The target is the bacterial nucleoid-associated protein H0U94_06550.

Target sequence: MNIQQMMKQAQQMQERMQKQMADMRVEATSGGGMITVVIDGSKQVHSLTIDPEAVSKDDVEMLQDLILAALNDAHRKVDEAMSKQMQGMMGGMKIPGLS

Starting nanobody, numbered sequentially along its chain: QWQLVESGGGLVQAGGSLRLSCTASGFTVSDVIMGWYRQTAGNEREWVAFIFTDGDTNYADSVKGRFTISRDNAKNTVYLQMNSLKPEDTAVYYCAAFSFRDGRSSWGQGTPVTVSS

All structures and binding outcomes here were predicted by a model for each variant, not measured.

In round 1, introducing R104Y/S105L into the binder lowered its predicted affinity. In the starting CDR3, Arg104 had only grazed target Gln85, and Ser105 had made no lasting contact. The variant could not be placed reliably on the target, and such sparse contacts did not explain why.

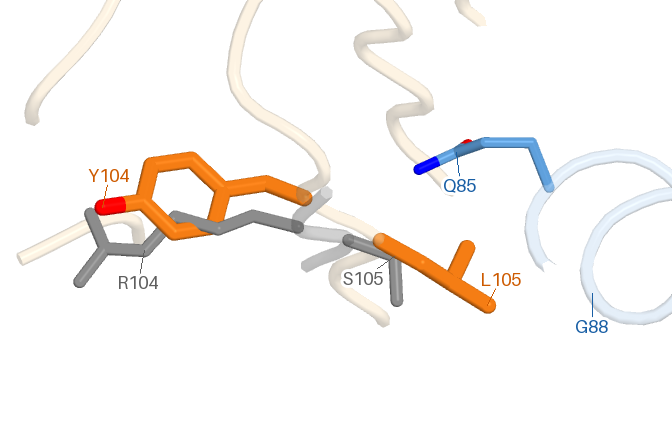
R104Y/S105L near target Gln85 and Gly88, with old side chains in gray, new ones in orange and target residues in blue. The close-ups each come from a single predicted structure, whose polar contacts are dashed; the text counts only contacts that most of the models share.

The T57N/S99N variant of round 2 looked like a weaker predicted binder than the starting design. Thr57 in CDR2 had no stable partner, while Ser99 in CDR3 had hydrogen-bonded through its backbone to target Gln85. A new side chain can disturb such a bond by reshaping the loop, but no dependable pose emerged to show this.

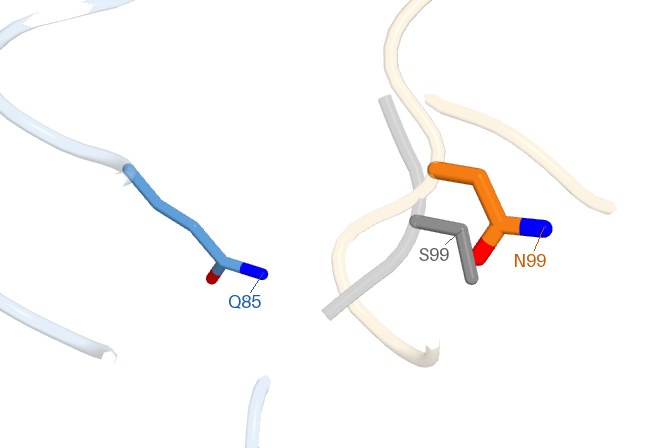
S99N beside target Gln85.

Round 3 tried F98Y, and binding was predicted to loosen. Phe98 in CDR3 had rested against target Gly88 and Met89, whereas the tyrosine variant had no clear placement. Tyrosine adds only a hydroxyl, so this nonpolar patch may have lacked the room or a hydrogen-bond partner for it.

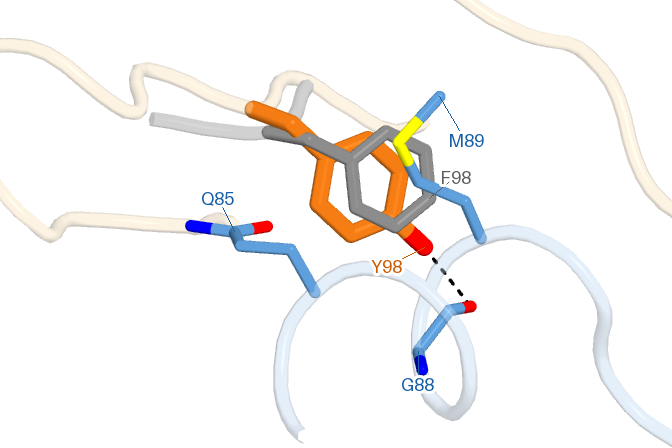
F98Y with target Gln85, Gly88 and Met89.

Making I33D/D54E in round 4 reduced the computed affinity. Ile33 in CDR1 had packed against target Met89, and Asp54 in CDR2 had hydrogen-bonded to target Gln20. Burying a carboxylate against methionine was a plausible cost, though the uncertain pose and paired changes left the cause open.

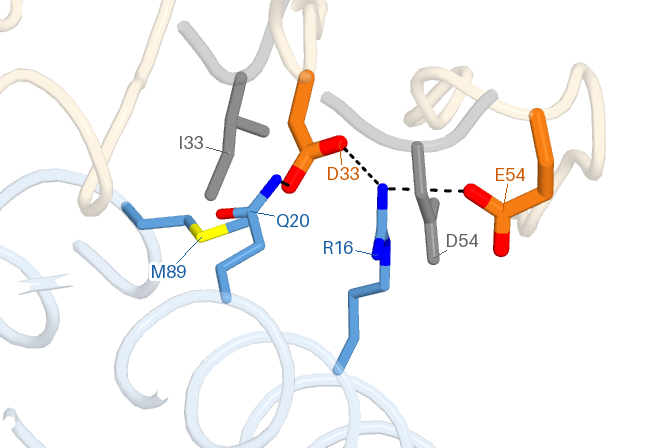
I33D/D54E with target Arg16, Gln20 and Met89.

In round 5, the F50D/S99Y variant appeared neither better nor worse in predicted binding. Phe50 in CDR2 had touched target Met13 and Met89, while Asp50 formed a salt bridge with target Arg16. Tyr99 only brushed target Gln85, without the backbone bond of Ser99.

Elsewhere, binder Trp47 traded target Gln9 and Met13 for Arg16, and binder Phe52 lost Met13. Binder Tyr37 gained target Gly91, and binder Asp54 paired with target Lys19. New charge pairs may have offset the lost packing, but the changes were not kept.

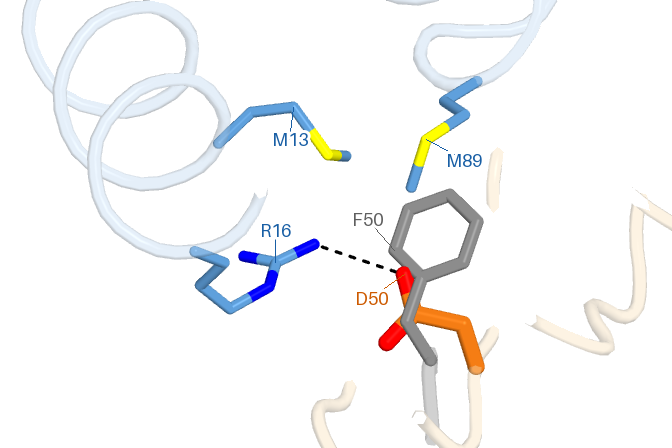
F50D with target Met13, Arg16 and Met89.

Round 6 tested F52Y/R101P, with binding expected to be looser than in the starting design. Phe52 in CDR2 had lain against target Met13, Arg16 and Gln20, and Arg101 in CDR3 had skimmed target Asp23 and Met24. No reliable complex was found. Proline restricts the backbone and might have distorted CDR3, but this round could not separate the two changes.

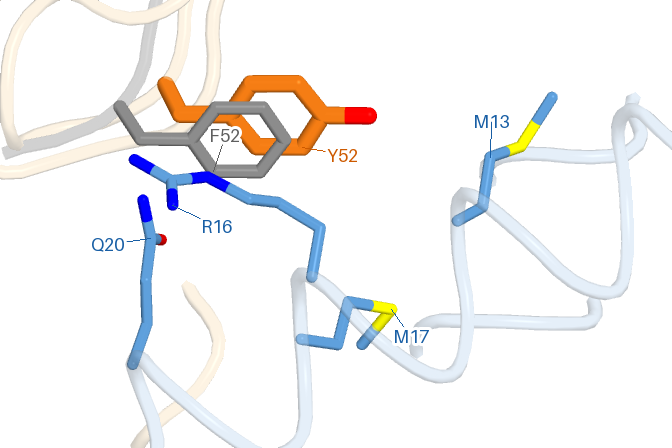
F52Y with target Met13, Arg16, Met17 and Gln20.

Introducing F52A in round 7 decreased the modelled affinity. Alanine removed the ring that had covered target Met13, Arg16 and Gln20, and the binder's position became uncertain. A methyl group was probably too small to fill that space.

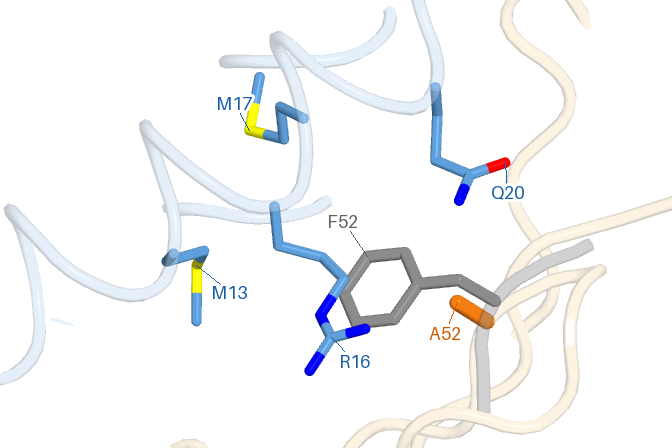
F52A with target Met13, Arg16, Met17 and Gln20.

The F52H/S99G variant of round 8 came out as a poorer predicted binder. Histidine put a smaller, more polar ring where Phe52 had met target Met13, and glycine may have loosened the backbone that bonded to target Gln85. Without a trustworthy pose, both remained inferences.

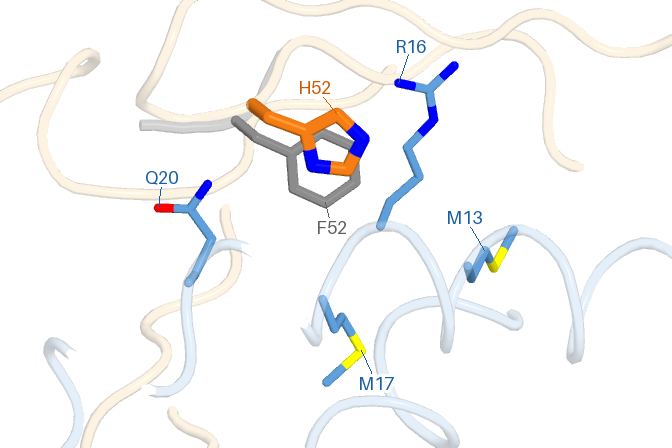
F52H with target Met13, Arg16, Met17 and Gln20.

Round 9 brought I33Y, for which the prediction was weaker binding. Ile33 had sat against target Met89, but the variant found no convincing fit. Together with round 4, this suggested that the site suited a moderately sized nonpolar side chain.

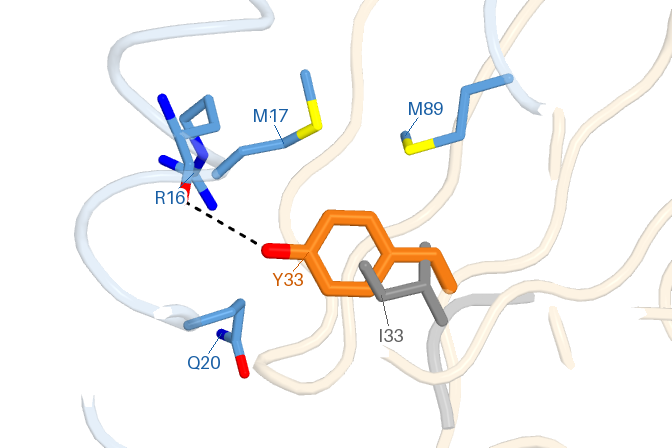
I33Y with target Arg16, Met17, Gln20 and Met89.

Putting N58E/S105L into the binder in round 10 left its predicted affinity about the same. In CDR2, Glu58 kept the contact of Asn58 with target Met13 and added packing and a salt bridge to target Arg16. Leu105 lightly touched target Lys84, Gln85 and Gly88, while binder Phe50 and Phe52 gained target Met93 and Met17, respectively. The cost of stripping water from the charges may have cancelled these gains, and the starting design stayed in place.

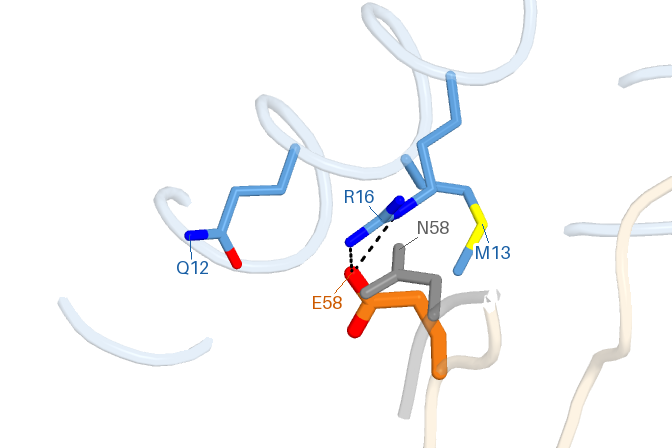
N58E with target Gln12, Met13 and Arg16.

In round 11, the D54S variant was modelled as a worse binder. Asp54 had hydrogen-bonded to target Gln20, and the serine variant gave no reliable pose. Serine may have been too short to keep that bond while offering nothing in exchange.

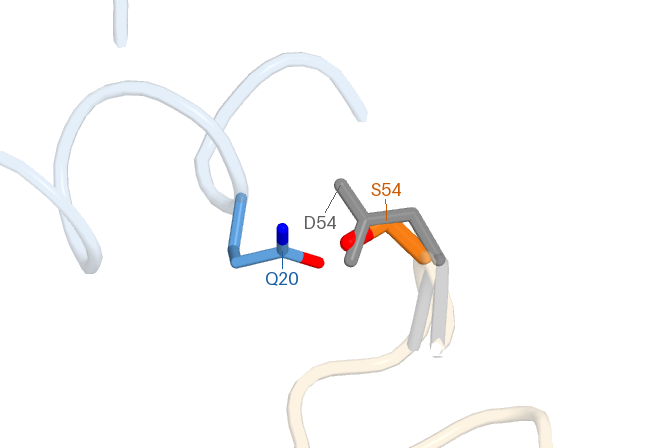
D54S, with the variant laid onto the earlier design's pose near target Gln20.

Round 12 paired N58R/F98P, and computed binding weakened. Asn58 had touched target Met13, and Phe98 had covered target Gly88 and Met89, but their replacements could not be placed with confidence. Arginine may have been repelled by target Arg16, or the loss of the aromatic ring may have been enough on its own.

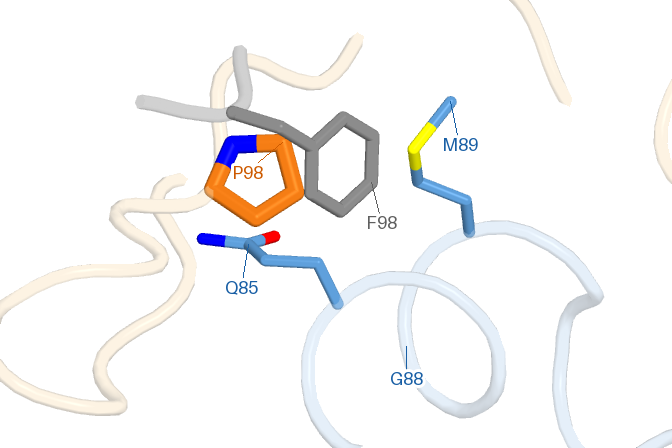
F98P, with the variant laid onto the earlier design's pose near target Gln85, Gly88 and Met89.

Introducing D54T in round 13 raised the predicted affinity. Thr54 gave up the hydrogen bond to target Gln20 and had no stable contact of its own. Instead, binder Phe52 gained packing with target Met17, binder Thr53 with target Gln20, and binder Asn58 hydrogen-bonded to target Arg16. Unlike serine, threonine branches close to the backbone, which may have settled CDR2 into a better shape. D54T was carried forward.

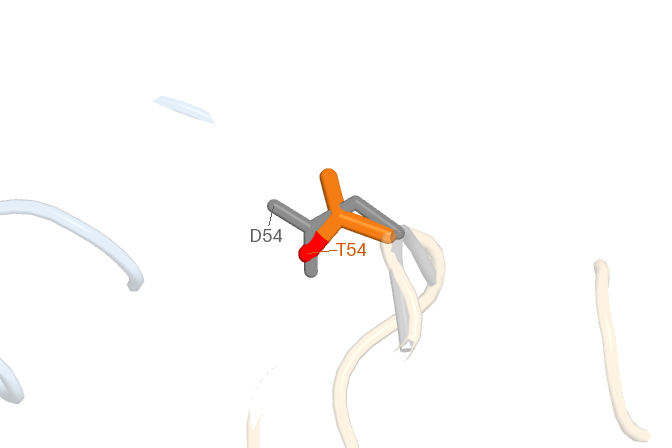
D54T, with the old binder laid onto the new pose and no target residue close enough to draw.

The N58L variant of round 14 looked like a stronger predicted binder than the best design so far. Asn58 had touched target Met13 and hydrogen-bonded to Arg16, whereas Leu58 lost that bond but packed against Gln12, Met13 and Arg16. Leucine probably suited the methionine and the carbon-rich stems of its polar neighbours.

Binder Trp47 also gained a backbone bond to target Gly92, and binder Phe50 and Thr54 reached target Met93 and Lys19, respectively. Meanwhile, binder Trp47, Phe52 and Phe100 lost their respective contacts with target Met13, Gln20 and Met21. N58L was kept.

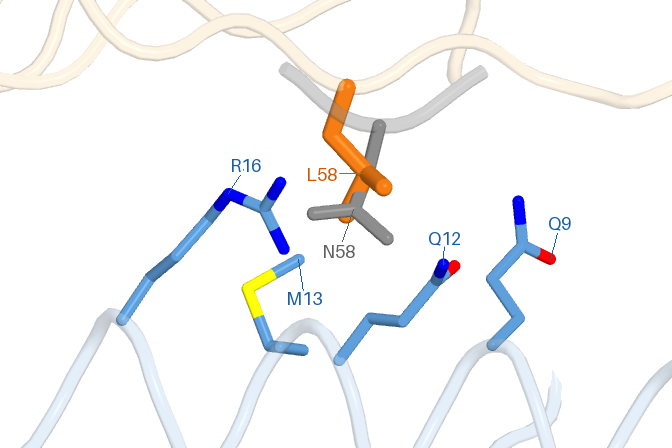
N58L with target Gln9, Gln12, Met13 and Arg16.

Round 15 tried D56F, and binding was predicted to be far looser than in the best design so far. Asp56 in CDR2 had lain against target Arg16, and the variant had no credible pose. Replacing a small acid with a bulky ring likely removed a favorable charge pairing and may have crowded the site, so Asp56 stayed.

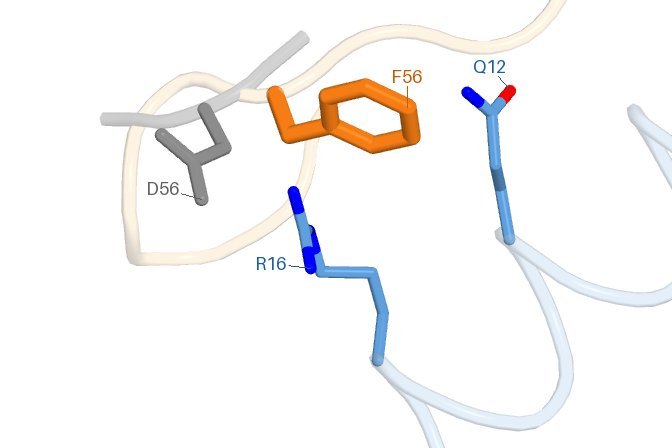
D56F with target Gln12 and Arg16.

Adding G103V in round 16 increased the computed affinity. Gly103 in CDR3 had hardly reached target Lys84 and Gln85. Val103 packed against target Ala81 and hydrogen-bonded through its backbone to Lys84. Valine plausibly supplied nonpolar surface while stiffening the loop, and it was retained.

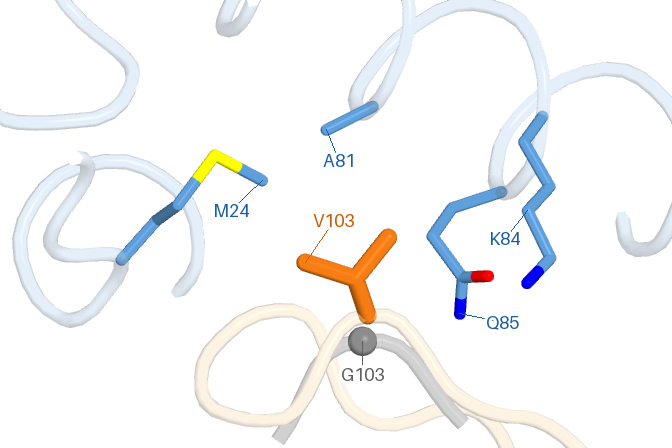
G103V with target Met24, Ala81, Lys84 and Gln85.

In round 17, the F52Y/T54D variant emerged as a better predicted binder than the best design so far. Phe52 had by then packed only against target Arg16. Tyr52 kept that contact, added target Met17 and hydrogen-bonded to the backbone of target Met13. Asp54 lost the contact of Thr54 with target Lys19 and found no steady partner.

Binder Tyr37 gained packing with target Met89 and Gly91, and binder Glu44 took over target Met93 from Trp47 and Phe50. The bond from Trp47 to target Gly92 disappeared. The tyrosine's new bond may have helped, but neither change was tested alone in this design, and F52Y had fared worse alongside R101P in the starting one. Both changes were kept.

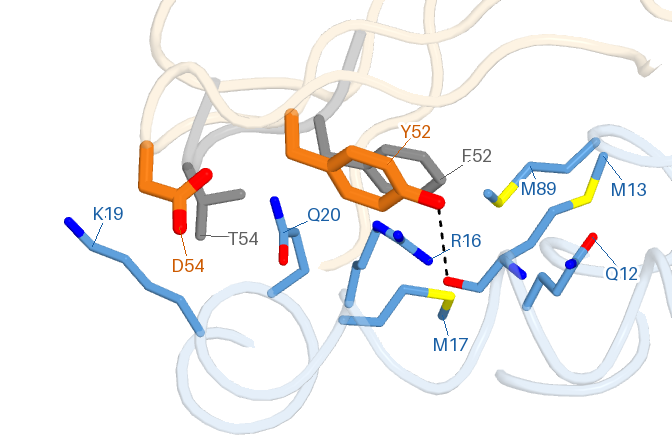
F52Y/T54D with target residues including Met13, Arg16, Met17, Lys19 and Gln20.

The round 17 design was the best overall and was predicted to bind far better than the start. With position 54 back to aspartate, its net changes were F52Y/N58L/G103V.

Final sequence: QWQLVESGGGLVQAGGSLRLSCTASGFTVSDVIMGWYRQTAGNEREWVAFIYTDGDTLYADSVKGRFTISRDNAKNTVYLQMNSLKPEDTAVYYCAAFSFRDVRSSWGQGTPVTVSS

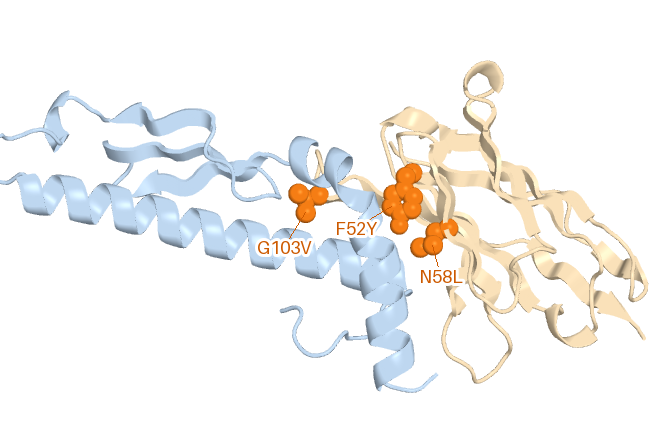
The whole final complex, with the target in pale blue, the binder in pale orange and the side chains of F52Y/N58L/G103V as orange spheres.

The predictions favored a binder that covered this target's methionine-rich helices with nonpolar and aromatic side chains. Binder Ile33, Tyr37, Phe50, Phe98 and Phe100 gathered around target Met89, while Trp47, Phe50, a large aromatic ring at 52 and leucine at 58 covered the stretch around target Met13. Valine at 103 extended the packing to target Ala81. Polar anchors completed the fit: binder Asp56 formed a salt bridge with target Arg16, binder Thr53 bonded to target Gln20, and the CDR3 backbone bonded to target Lys84 and Gln85.

The predictions disfavored phenylalanine in place of the acid at 56 most strongly, and also alanine at 52, serine at 54 and tyrosine at 33 or 98. Variants with added salt bridges at 50 or 58 brought no net gain, and position 54 seemed to matter more through its neighbours than through any contact of its own.